# Reading a nanobody paratope against a Flavobacteriaceae NIPSNAP-domain protein, mutation by mutation

The target is a NIPSNAP domain-containing protein from Flavobacteriaceae, and the chain shown may be just one domain of it. The binder is a nanobody of 112 residues.

Target sequence: MKIAHLTLMVFALLGCNNLLAQTIENDPIDKADLYQIEYYQFNADKAEEARMIIDNYFSVAHQLAGVPHPVMQLQLTSDDYNYMAVWKLPVGIDHLNWQSSPANPRWYNAFVTVAGSEEKAKEIIEKYDSYIRDSKTEFARKPH

Starting binder sequence: EVQLVESGGGLVQAGGSLRLSCVASGITLDNNALAWYRQPPGNERDWVATIYKPYIMYADSVKGRFTVSRDNAKNTLYLQMNSLEPEDTATYYCWDYNNDIWGQGTLVTVSS

In silico complex, binder last:
């Protein structure tokens, strides 16, 4: 989907039609208890720099734009996936939360503001993407 | 108890100026992302401005006319509104993103 191709956390998730297919298409429309779990395998020598980009740029952009942020973020000790984030999907959203992504103009303007220019924002995205060796997304519901 | 309390609203003629305050108690505003929103009569609440040190963002409709600032010693968020237009008539709210707390609002009426 065109907008999903612009989604930033999707920086490892661009073209997330597969993620929408993974959201359990036949579930009830109410997604208040649905969570998106993102796993990343950052290159071992770049994992700290990737986390610094998340903390100093992406997380700041979430707050400046007033949009959702992950409810949990963990550095994992595995040799495989070494970082994870959990997002709670907002009530009434039919697909992945795009509000905290470049597809949202307010988020994008916030990210450019934090980066200092659109050129620097592009450089940060390219650098961050180059640190990702692998990623996967899982969807989960909180048991009652 | 955490509270945000707006004040400084009132009636002002078009072209005039007004300064709103949002005083926090029960928390410190230091390091929080803070925003002003407004709700025109009969309409939805619209984003106005956000301050998250050192960054500030404004809605296009208020750029150059409104200035957001904060005074951490007074635990207060401000909105300086200049060159007011009738379209600025609304109830103005402050919002603390980190705590998801809203003030009660203060009414601004701009007469032509």

Both chains are numbered sequentially as shown, so the nanobody numbers are not Kabat or IMGT.

The site is two helical stretches of the target, V60 to L64 and R106 to V114, plus the loop G66 to H69. It is mostly greasy, with polar spots at Q63, H69, N109 and R106.

In the starting binder, CDR2 does much of the work. T50 sits on the target's L64, Y52 packs on V60 and Q63 and hydrogen-bonds to Q63, Y55 covers V60, L64, T113 and V114, and M57 reaches L64, N109 and A110. In CDR3, W95 lies on G66, while Y97 packs on Q63, G66, V67 and H69 and hydrogen-bonds to the backbone of V67. A33 in CDR1 touches Q63, and framework W47 packs on R106.

All structures and binding outcomes here are computed, not measured, and any of them could be wrong. Each round mutates the template, meaning the best design so far, and a variant replaces it only if it is predicted to bind better.

## Round 1: I56T/Y97K

I56, in CDR2, has no steady contact with the target. Y97 is the CDR3 tyrosine on Q63, G66, V67 and H69. Try guessing before reading on, here and below.

Evaluated for binding, I56T/Y97K is predicted to hurt it, so the template stays. The binder is modelled in a different pose, with K97 against the target's L96 and F139 and hydrogen-bonded to the backbone of W98. Probably lysine, charged and without a ring, can't replace tyrosine on the original surface.

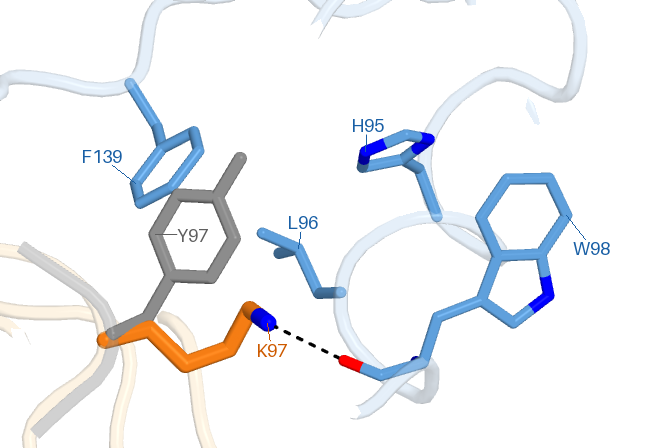
Y97K in close-up, with the old side chain gray, the new one orange and the target's H95, L96, W98 and F139 blue; the old binder is laid onto the new pose. In every panel, a dashed line is a polar contact in that particular model; a bond that most other predictions lack is treated as absent in the text.

## Round 2: K53R/Y97K

K53 is a CDR2 residue with no steady target contact, and arginine keeps its positive charge. Y97 has the same contacts as before.

The K53R/Y97K mutant is predicted to bind the target far less avidly than the template, which is kept. The model finds no placement it trusts, so there are no new contacts to read. Losing the aromatic ring at 97 is the likelier problem, since K53R is a mild change away from the contacts.

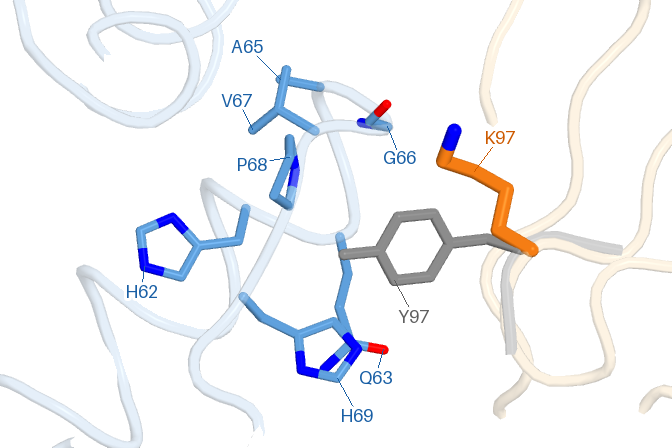
Y97K in close-up, laid onto the earlier design's pose, with the target's H62, Q63, A65, G66, V67, P68 and H69.

## Round 3: M57F/Y97S

M57, in CDR2, packs on the target's L64, N109 and A110. Y97 is mutated too, this time to a small polar residue.

Binding to the target is examined for M57F/Y97S, and the predicted result is a large loss relative to the template, which carries on. No reliable pose comes out. Serine is probably too small to cover what tyrosine covers, but the pair can't say how much M57F contributes.

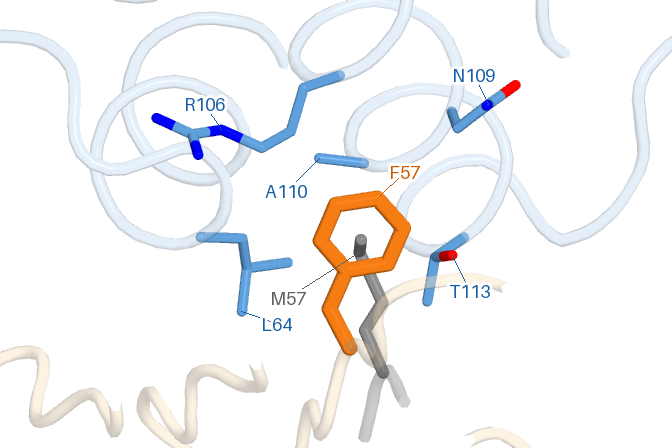
M57F in close-up, with the target's L64, R106, N109, A110 and T113.

## Round 4: A33S/I56T

A33 is a CDR1 residue resting on the target's Q63. I56T returns, again at a position without steady contact.

The A33S/I56T variant is predicted to show stronger binding than the template, and it becomes the new one. S33 still packs on Q63 and now hydrogen-bonds to that residue's backbone, while Y52 also reaches L64. The added hydroxyl is a plausible reason, though I56T isn't tested separately.

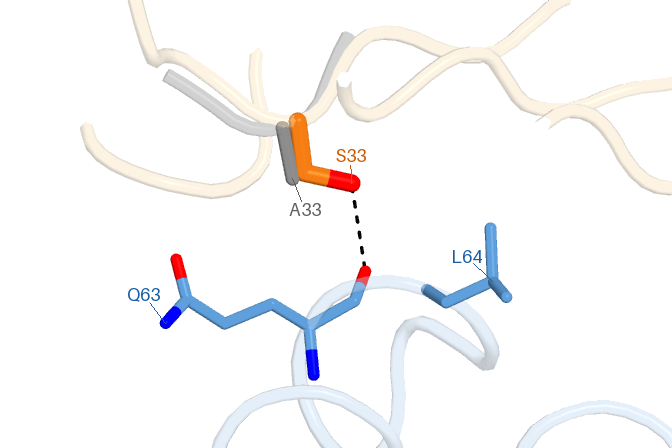
A33S in close-up, with the target's Q63 and L64.

## Round 5: T50L/Y52A

T50 packs on the target's L64. Y52 now packs on V60, Q63 and L64 and hydrogen-bonds to Q63.

As for T50L/Y52A, the binder is predicted to end up binding much worse, and the template is unchanged. The modelled complex has no dependable arrangement. Alanine gives up both the ring and the hydroxyl, which probably matters, with T50L as a possible accomplice.

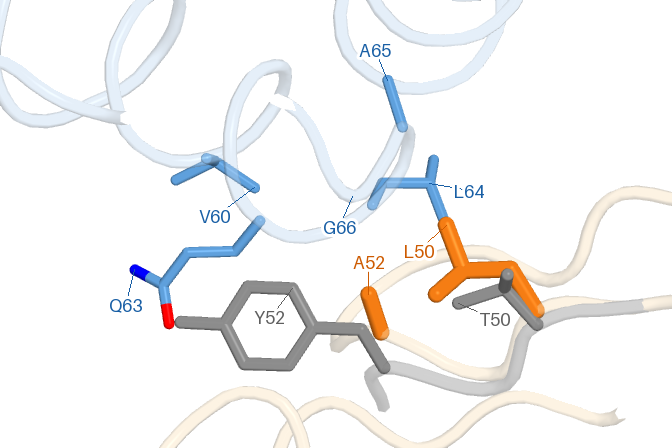
Y52A and T50L in close-up, laid onto the earlier design's pose, with the target's V60, Q63, L64, A65 and G66.

## Round 6: Y52E/Y55G

This pair hits two CDR2 tyrosines: Y52, on V60, Q63 and L64, and Y55, on V60, L64, T113 and V114.

Binding is evaluated for Y52E/Y55G, which is predicted to hurt it badly, so the template holds. The binder can't be placed with confidence. Glutamate puts a charge beside greasy V60 and L64, and glycine has no side chain to pack; either could be costly.

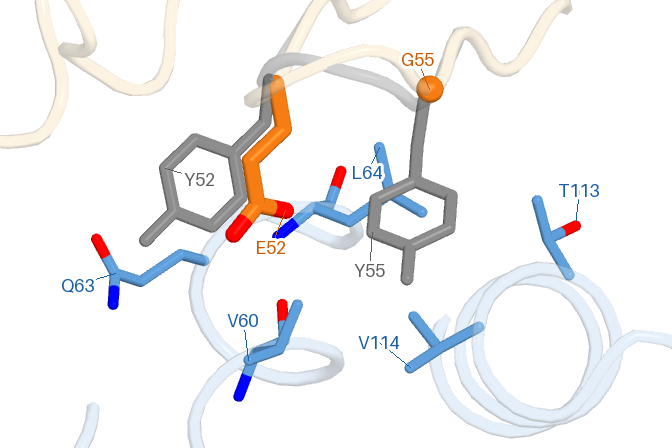
Y52E and Y55G in close-up, laid onto the earlier design's pose, with the target's V60, Q63, L64, T113 and V114.

## Round 7: S33H/Y55I

S33 packs on the target's Q63 and hydrogen-bonds to its backbone. Y55 has the four contacts just described, and isoleucine would keep it greasy.

The S33H/Y55I mutant is predicted to bind the target far less avidly than the template, which remains in place. Again, no pose is trustworthy. Histidine is much bulkier than serine, and isoleucine lacks the aromatic ring, but the round can't separate the two.

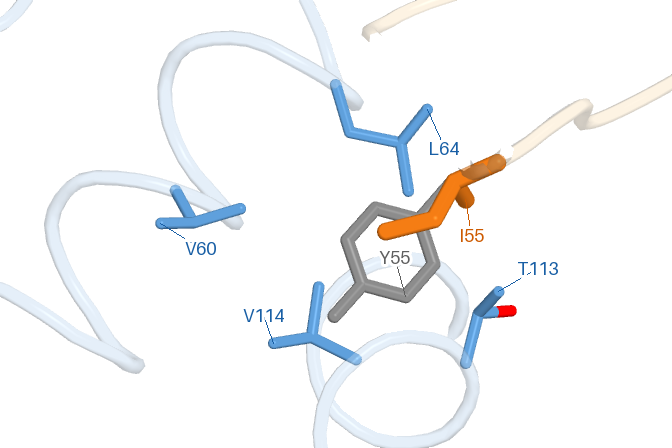
Y55I in close-up, laid onto the earlier design's pose, with the target's V60, L64, T113 and V114.

## Round 8: Y55T/Y97M

Y55 spans the target's V60, L64, T113 and V114, and Y97 spans Q63, G66, V67 and H69. Threonine is small; methionine is long and greasy.

For Y55T/Y97M, the predicted result is a steep loss relative to the template, which stays. The model doesn't settle on an interface. Two aromatic rings vanish at once, a likely reason, without showing which one counts more.

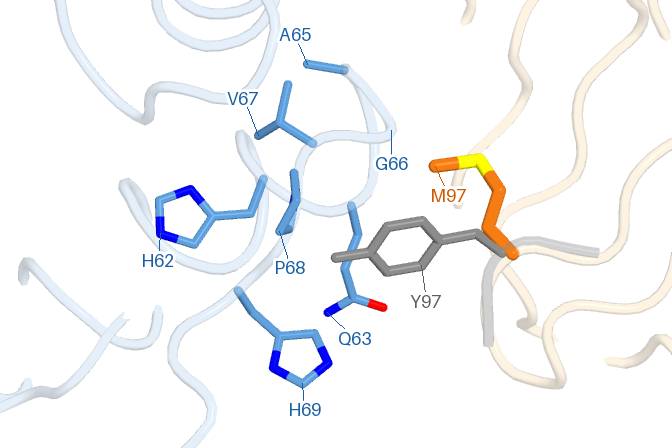
Y97M in close-up, laid onto the earlier design's pose, with the target's H62, Q63, A65, G66, V67, P68 and H69.

## Round 9: Y97Q/N98Q

Y97 is joined by its CDR3 neighbor N98, which only grazes the target's Q63.

The Y97Q/N98Q variant is predicted to show weaker binding than the template, so nothing carries over. Q97 keeps the hydrogen bond to the backbone of V67 but packs only on G66. Q98 still just grazes Q63, and Y52 loses its hydrogen bond there. Polarity alone, it seems, doesn't replace the ring's packing.

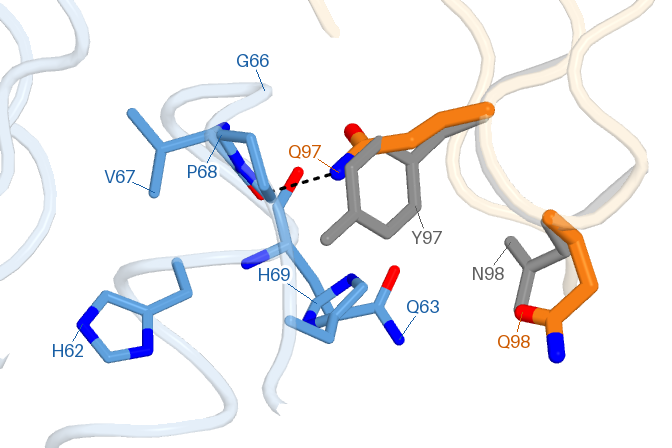
Y97Q and N98Q in close-up, with the target's H62, Q63, G66, V67, P68 and H69.

## Round 10: Y52W/T56I

Y52 packs on the target's V60, Q63 and L64 and hydrogen-bonds to Q63. T56I restores the starting residue at a position without steady contact.

As for Y52W/T56I, the binder is expected to bind much worse, and the template survives. No pose can be relied on. Tryptophan is aromatic but larger and has no hydroxyl, so size or the lost polar group may be to blame.

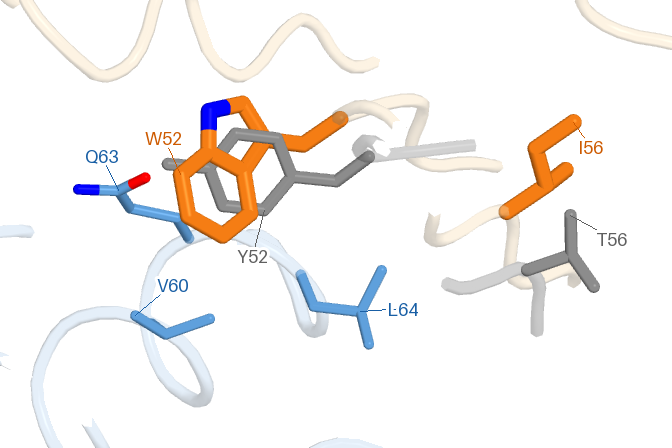
Y52W and T56I in close-up, with the target's V60, Q63 and L64.

## Round 11: Y52F/Y97M

Y52F removes only a hydroxyl from the residue that hydrogen-bonds to the target's Q63. Y97M replaces the tyrosine on the G66 to H69 loop.

Evaluated for binding, Y52F/Y97M is predicted to do serious harm, so the template is retained. The modelling yields no firm contacts. Y97M has now been in two heavy predicted losses, but the missing hydroxyl at 52 may also contribute.

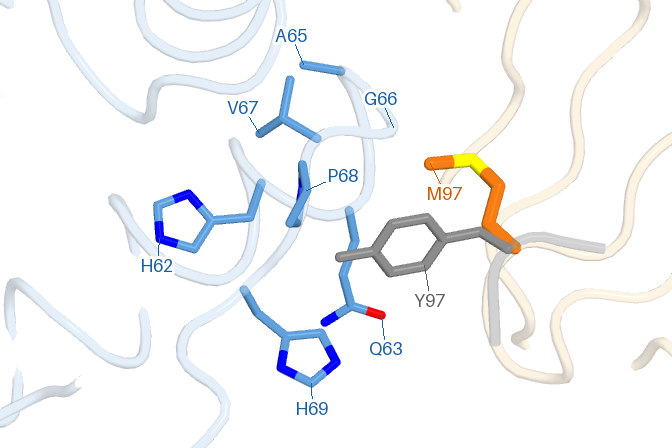
Y97M in close-up, laid onto the earlier design's pose, with the target's H62, Q63, A65, G66, V67, P68 and H69.

## Round 12: S33T/Y97S

S33T keeps a hydroxyl at the position that bonds to the backbone of the target's Q63 and adds a methyl. Y97S takes the ring off CDR3.

The S33T/Y97S mutant is predicted to bind the target far less avidly than the template, which goes forward as it was. No convincing pose emerges. The small serine at 97 is the likelier culprit, but S33T isn't cleared.

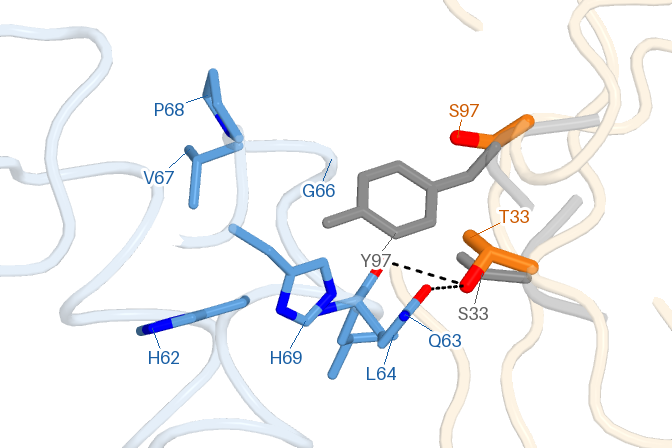
Y97S and S33T in close-up, with the target's H62, Q63, L64, G66, V67, P68 and H69.

## Round 13: P54E/M57L

P54 is a CDR2 residue without steady target contact. M57 packs on L64, N109 and A110, and leucine is similarly greasy.

For P54E/M57L, the predicted result is a gain over the template, and this variant takes its place. L57 keeps all three contacts, E54 makes no steady one, and T50 gains a hydrogen bond to the backbone of L64. Leucine seems to suit this greasy spot, but the contacts don't show which mutation brings the gain.

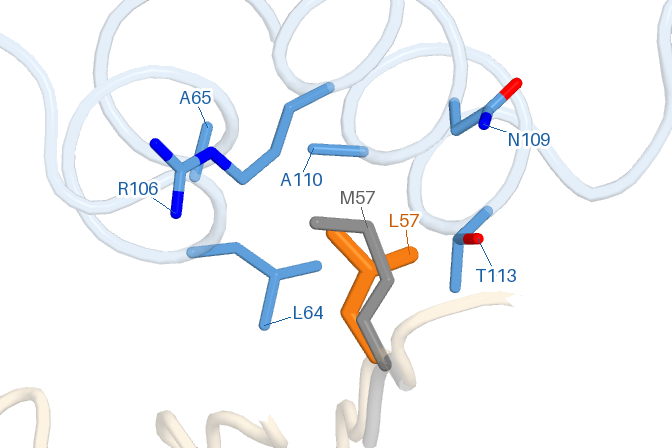
M57L in close-up, with the target's L64, A65, R106, N109, A110 and T113.

## Round 14: T56S/Y97D

T56 now lightly brushes the target's L64 and T113. Y97 still has its full set of contacts.

The T56S/Y97D variant is predicted to show weaker binding than the template, which is kept. D97 only skims Q63 and G66, and S56 is as marginal as T56 was. Hydrogen bonds from T50 to L64 and from Y52 and N98 to Q63 also disappear. A short, charged side chain probably can't fill tyrosine's place.

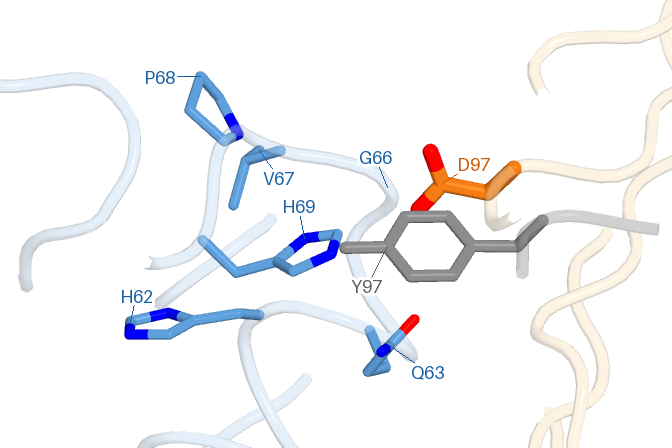
Y97D in close-up, with the target's H62, Q63, G66, V67, P68 and H69.

## Round 15: T50I/Y52N

T50 packs on the target's L64 and hydrogen-bonds to its backbone. Y52 packs on V60, Q63 and L64 and hydrogen-bonds to Q63.

As for T50I/Y52N, the binder is predicted to end up binding far worse, so the template stands. The pose shifts: I50 packs on V60 and L64, N52 moves to the target's N56, S33 loses Q63, and W47 trades R106 for L64. Isoleucine can't make threonine's hydroxyl bond, and asparagine has no ring, so both may contribute.

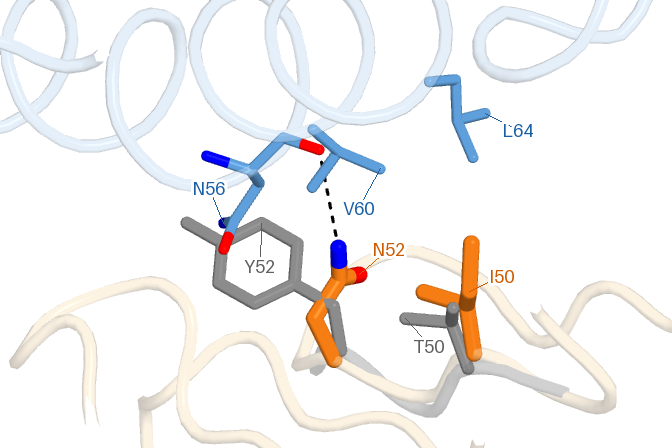
Y52N and T50I in close-up, the old binder laid onto the new pose, with the target's N56, V60 and L64.

## Round 16: T56R/L57F

T56 brushes the target's L64 and T113, while L57 packs on L64, N109 and A110.

Evaluated for binding, T56R/L57F is predicted to hurt it severely, and the template is not replaced. F57 keeps L57's contacts and adds R106, but Y52 loses L64 and N98 loses its hydrogen bond to Q63. Those losses look too small to explain the size of the drop.

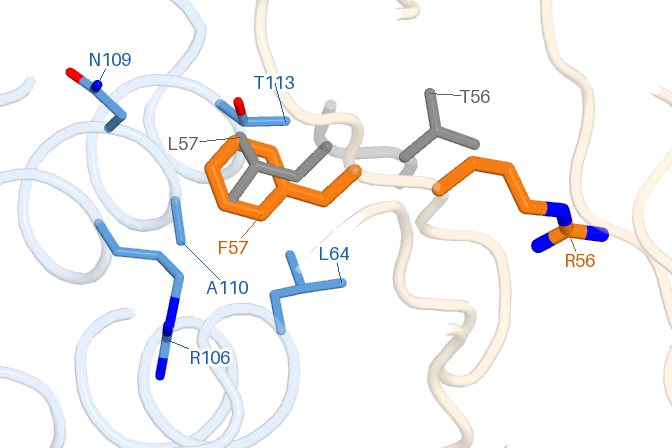
L57F and T56R in close-up, with the target's L64, R106, N109, A110 and T113.

## The best design

The best design is the template from round 13, which carries A33S, P54E, I56T and M57L. It is predicted to bind far better than the starting binder, with moderate confidence in the modelled interface.

Final binder sequence: EVQLVESGGGLVQAGGSLRLSCVASGITLDNNSLAWYRQPPGNERDWVATIYKEYTLYADSVKGRFTVSRDNAKNTLYLQMNSLEPEDTATYYCWDYNNDIWGQGTLVTVSS

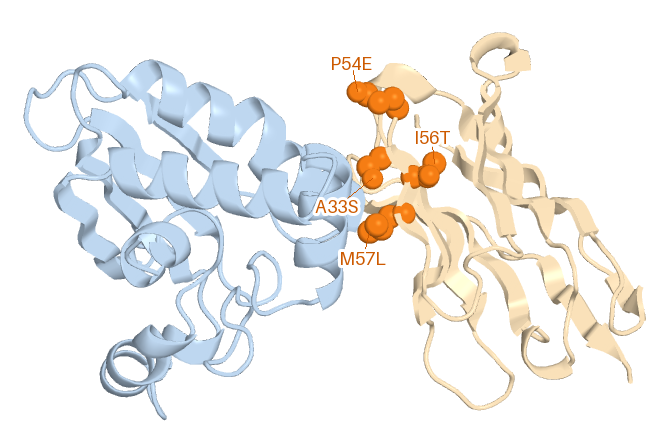
The whole final complex, target pale blue and binder pale orange, with the side chains that differ from the start as orange spheres.

## What this target wants from a binder

The predictions favor tyrosine at binder positions 52, 55 and 97. At 52 it combines packing on V60, Q63 and L64 with a hydrogen bond to Q63, and all five replacements, even phenylalanine and tryptophan, come with large predicted losses. At 55, a broad aromatic covers V60, L64, T113 and V114; glycine, threonine and isoleucine all fare badly. At 97, lysine, serine, methionine, glutamine and aspartate all lose. Every one of these changes had a partner, so the pattern is firmer than any single case.

Around them, the predictions favor small hydroxyl residues: serine at 33, facing the backbone of Q63, and threonine at 50, facing L64. Histidine or threonine at 33, and leucine or isoleucine at 50, appear only in losing pairs. Position 57 seems to want a greasy side chain without a ring, such as leucine or methionine, against L64, N109 and A110; phenylalanine there loses in both of its pairs.

Positions 54 and 56 touch little. Glutamate at 54 and threonine at 56 sit in the best design, but their own effects are never isolated. What the predictions advise against, then, is trading the tyrosines for small, charged or merely greasy side chains, and, less certainly, adding bulk at 33 or a ring at 57.